Biochemist: The target is a putative ArsR family transcriptional regulator from Hoyosellaceae: MAPAGHQPLTAEEAQSRARTLKALSDPVRLRIASLIASDPRGKVCVCDITPQFSLSQPTISHHLKVLKEAGLLSCERTGTWVYYWIAPGAEPLVSALLGPSAPTVTPDTNCC

The starting antibody Fv, with its heavy chain (HC) and light chain (LC) each numbered sequentially, is: VH: QITLKESGPTLVKPTQTLTLTCTFSGFSLSTEDVDPSWIRQPPGKALEWLASIASNDRPGYNPSLKSRLTVTKDTSKNQVVLTMTNMDPVDTATYYCARMTSEGLDYWGQGTLVTVSS VL: DIQMTQSPSSLSTSVGDRVTITCRASQDIDKFFAWYQQKPGKAPKLLIYDASNLASGVASRFSGSGSGTDFTFTISSLQPEDVATYFCQQDLITPFTFGQGTKLEIK

Modelled complex:
Amino acid sequence: MAPAGHQPLTAEEAQSRARTLKALSDPVRLRIASLIASDPRGKVCVCDITPQFSLSQPTISHHLKVLKEAGLLSCERTGTWVYYWIAPGAEPLVSALLGPSAPTVTPDTNCC
Amino acid sequence: QITLKESGPTLVKPTQTLTLTCTFSGFSLSTEDVDPSWIRQPPGKALEWLASIASNDRPGYNPSLKSRLTVTKDTSKNQVVLTMTNMDPVDTATYYCARMTSEGLDYWGQGTLVTVSS
Amino acid sequence: DIQMTQSPSSLSTSVGDRVTITCRASQDIDKFFAWYQQKPGKAPKLLIYDASNLASGVASRFSGSGSGTDFTFTISSLQPEDVATYFCQQDLITPFTFGQGTKLEIK
């Protein structure tokens, strides 16, 4: 969100940002973005995402493509698998949309 | 020089389990970030990806065959093993091992023909 | 499964000719796409990865292009050693599927 005092968006800027927001206006894609943003490794493959949903791998891959084309994700193949991460320029928007995270476990809890 | 070599039986009876071993030379599975992979080709037909195993030992399987396939890696022997249960004549094919990198399947073994017949 | 449909299934042409083979994926696979060459009795050889990148040690007469669903493989000037079957493959969505192949012969 721009600070107070900035100029209004141009039509072109508004159209571009609207395309990005539209990509996130789907519950599945919003959950996918959340999973990727929350992953401590910073990147995920489809095989990490698919178990979280009752959707096929092709369907998940389609959603990842939509997010990538909207500028929200970057991807690269590493070995056998294609990995996705939040695009650097999209991190502030994704963080704002996800809102406060669930209560965190304290750092000194004994998790195995 | 990198080489991959498949070994195992060439004739298997229906219902038996096929076990194939791929031995890698010219690089080490324990230090290289490559994914050993198994691909088969029935005579005169298209290649079919069967399985891959990532450097972190996570396997991936062809979903239509997943219940019959197991891939394991033994880095001390520089080998990868494919096990395929309940063989059927339709599984007659040349079985290849290969390695998958970010540049695709860049090195392949020579392949081994496995015939399944009674 | 993603179907990979190659065209033509075979072709016969002369040394020096430009060869074009196409491959269509049944759904969008971005650029996660490769071309392989297979000579009789031999294992496949990787030629092109990520749709357009030439694999190491592969002659510059080979090239690839496309993204999404439509991909093209080109040999700019056919050589006698290029007689082979050529396969496309998608490597985005399991199972990683191959095309049925295009058999290339010299007249």

Structural biologist: All the structures and outcomes here are computed predictions, and real binding may differ.

Biochemist: What does LC D28N, in CDR-L1, do?

Structural biologist: It lowers predicted affinity, so the starting design stays. LC D28 rests against the target's K65 and forms a salt bridge with it, while the asparagine cannot be placed reliably. The two side chains are similar in size, which points to the lost negative charge as the cause.

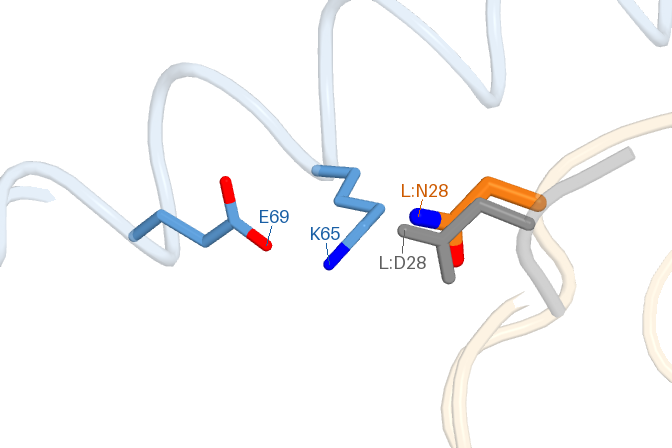
LC D28N is shown with the old side chain in gray, the new one in orange, and target K65 and E69 in blue. Dashes in these pictures mark polar contacts in a single prediction; the text goes by what most predictions agree on, which may be fewer bonds.

Biochemist: And reversing a charge in CDR-H2, with HC R58E?

Structural biologist: That design ranks about level with the start and is not kept. The arginine forms a salt bridge with target D48 but also lies near the positive R41. Glutamate gives up both and leans on target N110. Losing an attraction and a repulsion together may roughly cancel out.

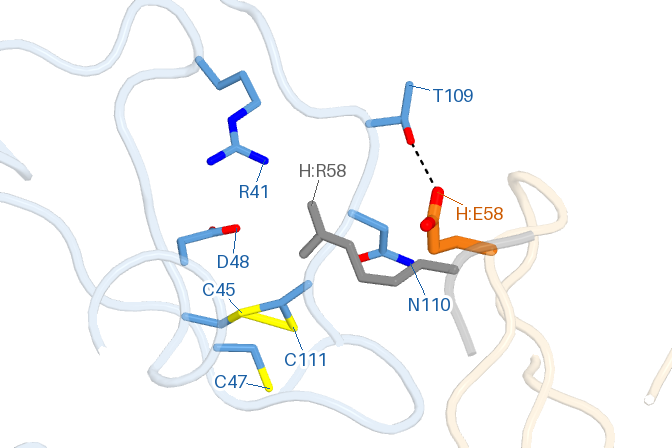
HC R58E is shown with target R41, D48 and N110.

Biochemist: How does LC F32T fare in CDR-L1?

Structural biologist: It ranks far worse than the start. The phenylalanine lies against V82, on a target strand, whereas the threonine's position is uncertain. A short, partly polar side chain probably cannot cover that hydrophobic spot.

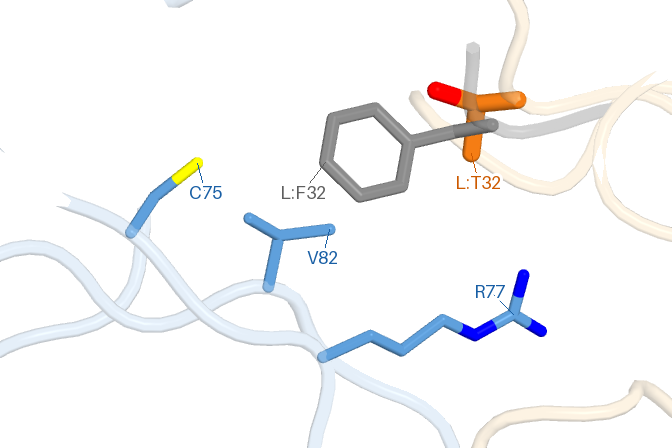
LC F32T is shown with target C75, R77 and V82.

Biochemist: What about a longer side chain there, LC F32R?

Structural biologist: Predicted affinity is lower than for the start. The ring's contact with target V82 goes, and the arginine has no dependable placement. Its charge may be unwelcome beside a valine and the target's own R77.

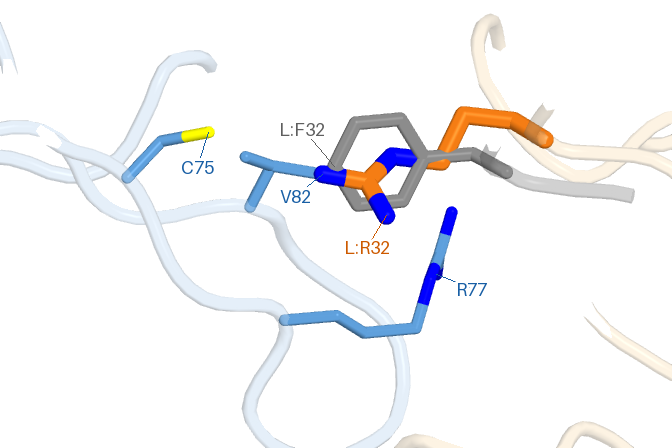
LC F32R is shown with target C75, R77 and V82.

Biochemist: What comes of HC D33G, in CDR-H1?

Structural biologist: It ranks better and becomes the best design so far. The aspartate only grazes target T78, but the glycine makes a hydrogen bond from its backbone to that of target G79. Having no side chain and more backbone freedom, glycine plausibly lets the two loops draw together.

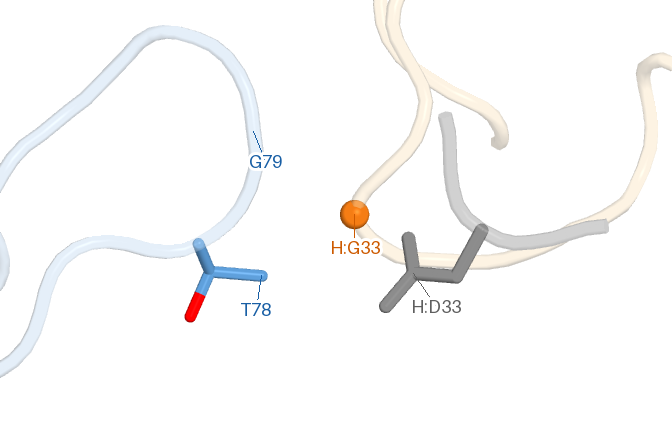
HC D33G is shown with target T78 and G79, the old binder laid onto the new pose.

Biochemist: With that glycine in place, what does LC F32T do?

Structural biologist: Predicted affinity is far lower than for the best design so far. The packing against target V82 is lost, and threonine merely brushes R77. That supports the idea that it is too small to replace the ring.

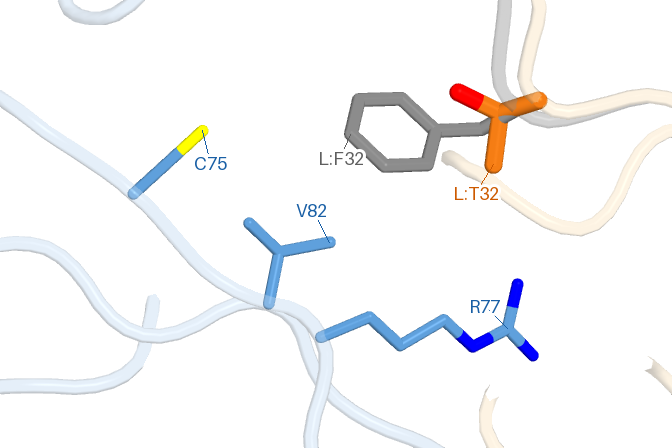
LC F32T is shown with target C75, R77 and V82.

Biochemist: And HC S52D, in CDR-H2?

Structural biologist: This design ranks far worse and is dropped. Serine sits against target T80, and aspartate keeps that contact while adding a hydrogen bond to it, so the contacts don't explain the loss. Perhaps partly burying a charge costs more than the bond repays.

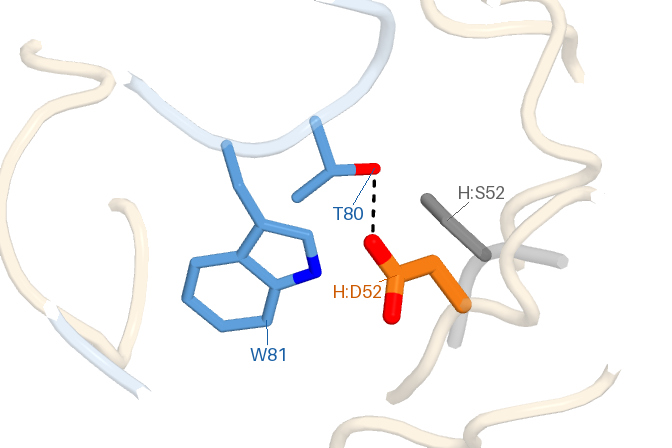
HC S52D is shown with target T80 and W81.

Biochemist: How does the aliphatic swap LC F32L compare?

Structural biologist: It ranks worse, so phenylalanine stays. Both side chains touch target V82, which suggests that hydrophobic contact alone is not enough. A broad, flat ring may cover this surface better than a branched chain.

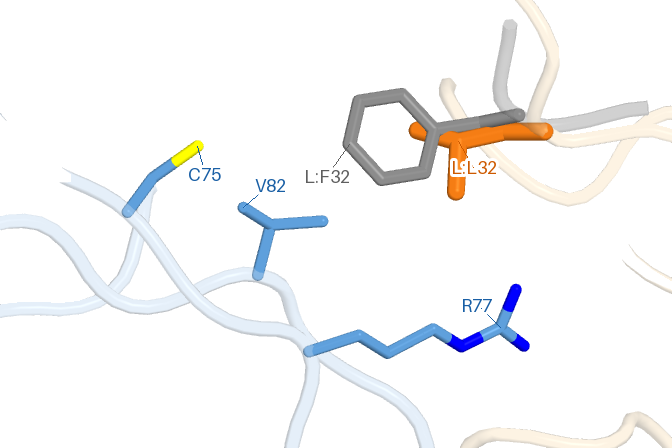
LC F32L is shown with target C75, R77 and V82.

Biochemist: In CDR-H3, what is the effect of HC T101S?

Structural biologist: Predicted affinity is essentially unchanged, and threonine is retained. Either residue only skims target R77 and G79, so the methyl group that distinguishes them seems to contribute little.

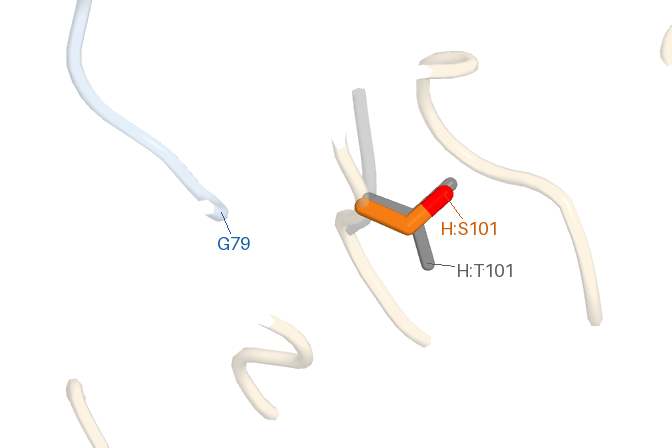
HC T101S is shown with target G79.

Biochemist: What happens with HC R58M?

Structural biologist: It roughly ties with the best design so far, which stands. In that design the arginine is near target R41 but lacks the salt bridge to D48. Methionine removes the like charge and settles against target C47 and W81. Those contacts look favorable yet bring no clear gain, so this position appears tolerant.

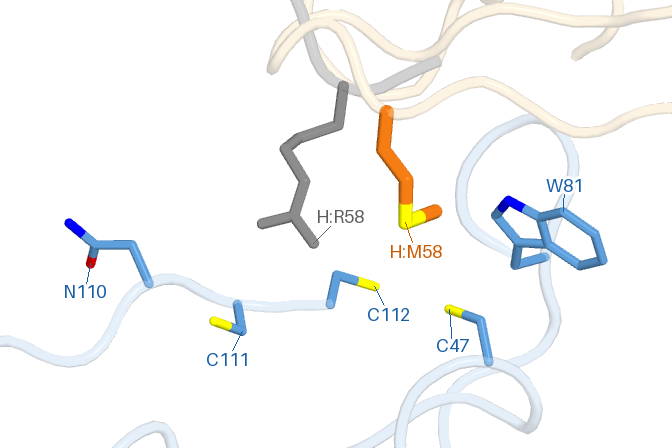
HC R58M is shown with target C47 and W81.

Biochemist: And LC T94V, in CDR-L3?

Structural biologist: The ranking hardly moves, and the swap is set aside. Threonine hydrogen-bonds to target Q57 and rests on W81. Valine has a similar shape without the hydroxyl and keeps only the W81 contact, so that hydrogen bond is probably worth little.

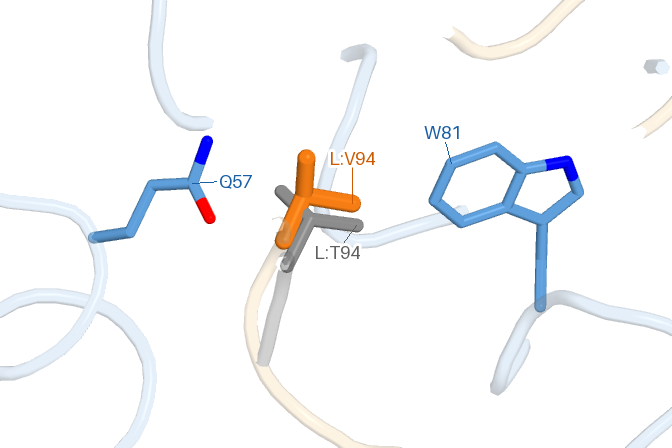
LC T94V is shown with target Q57 and W81.

Biochemist: What does HC M100S do in CDR-H3?

Structural biologist: It leaves predicted affinity about where it is, and methionine stays. Both residues contact target T80, and with the serine, LC F32 also reaches target C75. The long side chain appears dispensable in this setting.

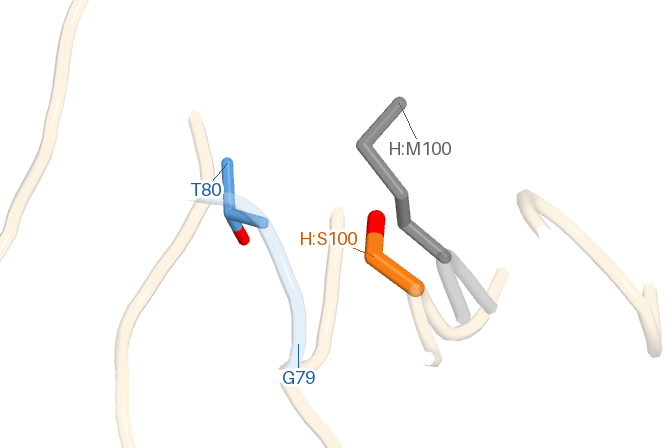
HC M100S is shown with target G79 and T80.

Biochemist: How about HC P59K, in CDR-H2?

Structural biologist: Predicted affinity is higher, and the swap joins HC D33G in the best design so far. Proline has no consistent contact with the target, and lysine only just reaches W81. Elsewhere, HC R58 comes to lie against target W81, HC M100 moves from target T80 to R77, and LC T94 loses its contacts with target Q57 and W81. The lysine's own contact hardly explains the gain. Replacing a rigid proline may let the neighboring backbone settle differently.

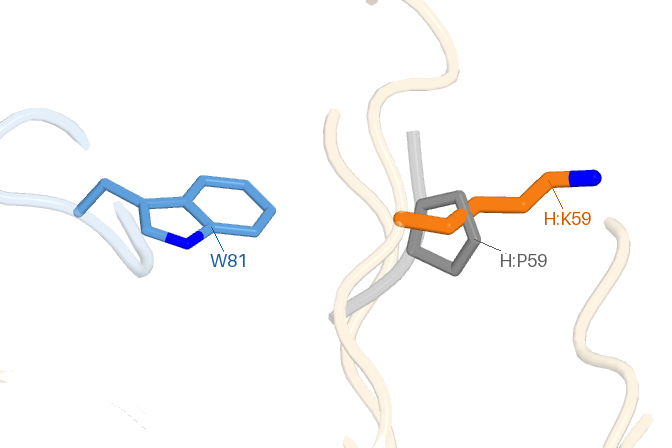
HC P59K is shown with target W81.

Biochemist: What is the result of LC L92Y, in CDR-L3?

Structural biologist: It ranks better and is carried forward too. Leucine makes only glancing contact with target S61, R77, V82 and Y84. Tyrosine fits against S61, V82 and Y84 and hydrogen-bonds to S61 and Y84. A ring tipped with a hydroxyl seems well suited to this partly hydrophobic, partly polar patch between helix and strand. LC Q27 also gains a hydrogen bond to target Q57, while HC E32, HC S102 and LC I93 lose their packing against target T78, R77 and P58, respectively.

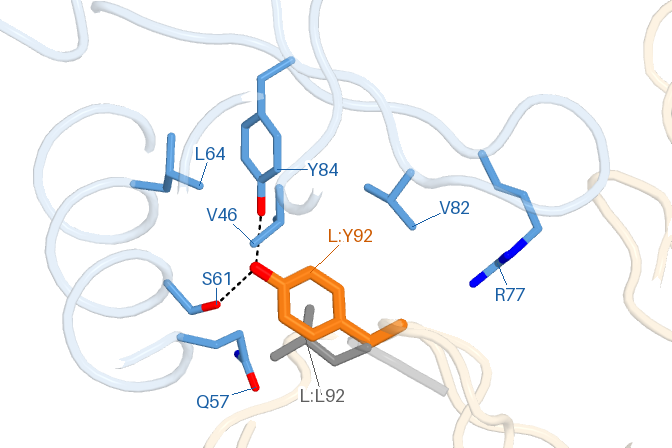
LC L92Y is shown with target S61, R77, V82 and Y84.

Biochemist: And LC F32Y?

Structural biologist: It ranks about the same, so phenylalanine remains. In the best design so far, that ring covers target C75, R77 and V82. Tyrosine keeps only V82, and LC D30 loses its salt bridge with target K68. Since the ranking holds anyway, an aromatic ring on V82 is probably what matters most here.

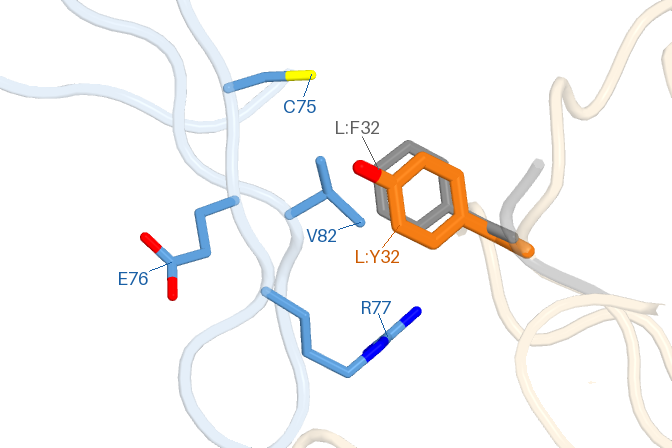
LC F32Y is shown with target C75, E76, R77 and V82.

Biochemist: Which design is best overall?

Structural biologist: The one combining HC D33G, HC P59K and LC L92Y. It ranks far better than the start, and its interface is predicted with confidence.

Its sequence is: VH: QITLKESGPTLVKPTQTLTLTCTFSGFSLSTEGVDPSWIRQPPGKALEWLASIASNDRKGYNPSLKSRLTVTKDTSKNQVVLTMTNMDPVDTATYYCARMTSEGLDYWGQGTLVTVSS VL: DIQMTQSPSSLSTSVGDRVTITCRASQDIDKFFAWYQQKPGKAPKLLIYDASNLASGVASRFSGSGSGTDFTFTISSLQPEDVATYFCQQDYITPFTFGQGTKLEIK

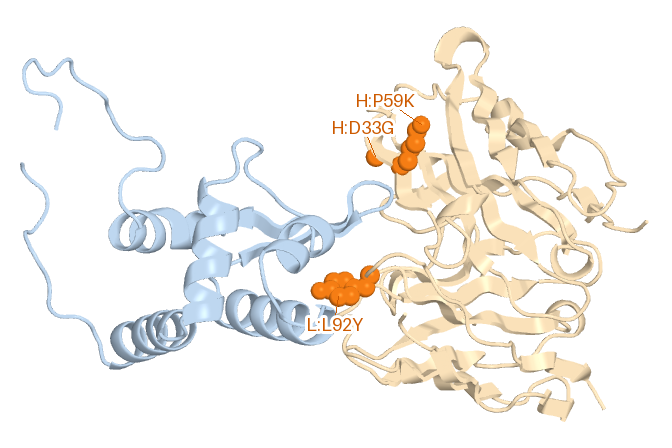
The final complex is shown with the target in pale blue, the binder in pale orange, and the side chains that differ from the start as orange spheres.

Biochemist: So what does this target want from a binder?

Structural biologist: The predictions favor aromatic rings around target V82: phenylalanine or tyrosine at LC 32, and tyrosine at LC 92, where it can also bond to target S61 and Y84. They favor a negative charge at LC 28, facing target K65. LC D30 and LC D91 likewise pair with target K68 and R77, although no swap tests them directly.

At the target's G79 and T80 loop, the preference is for small, uncharged residues at HC 33 and HC 52, namely glycine and serine. HC D35 hydrogen-bonds to target T80 and LC F96 lies against it, both also untested. Lysine is preferred over proline at HC 59, possibly for its effect on the backbone, while HC 58, HC 100, HC 101 and LC 94 tolerate the swaps tried.

The predictions argue against replacing the ring at LC 32, especially with threonine, against neutralizing LC D28, and against aspartate at HC 52, even though it offers an extra hydrogen bond.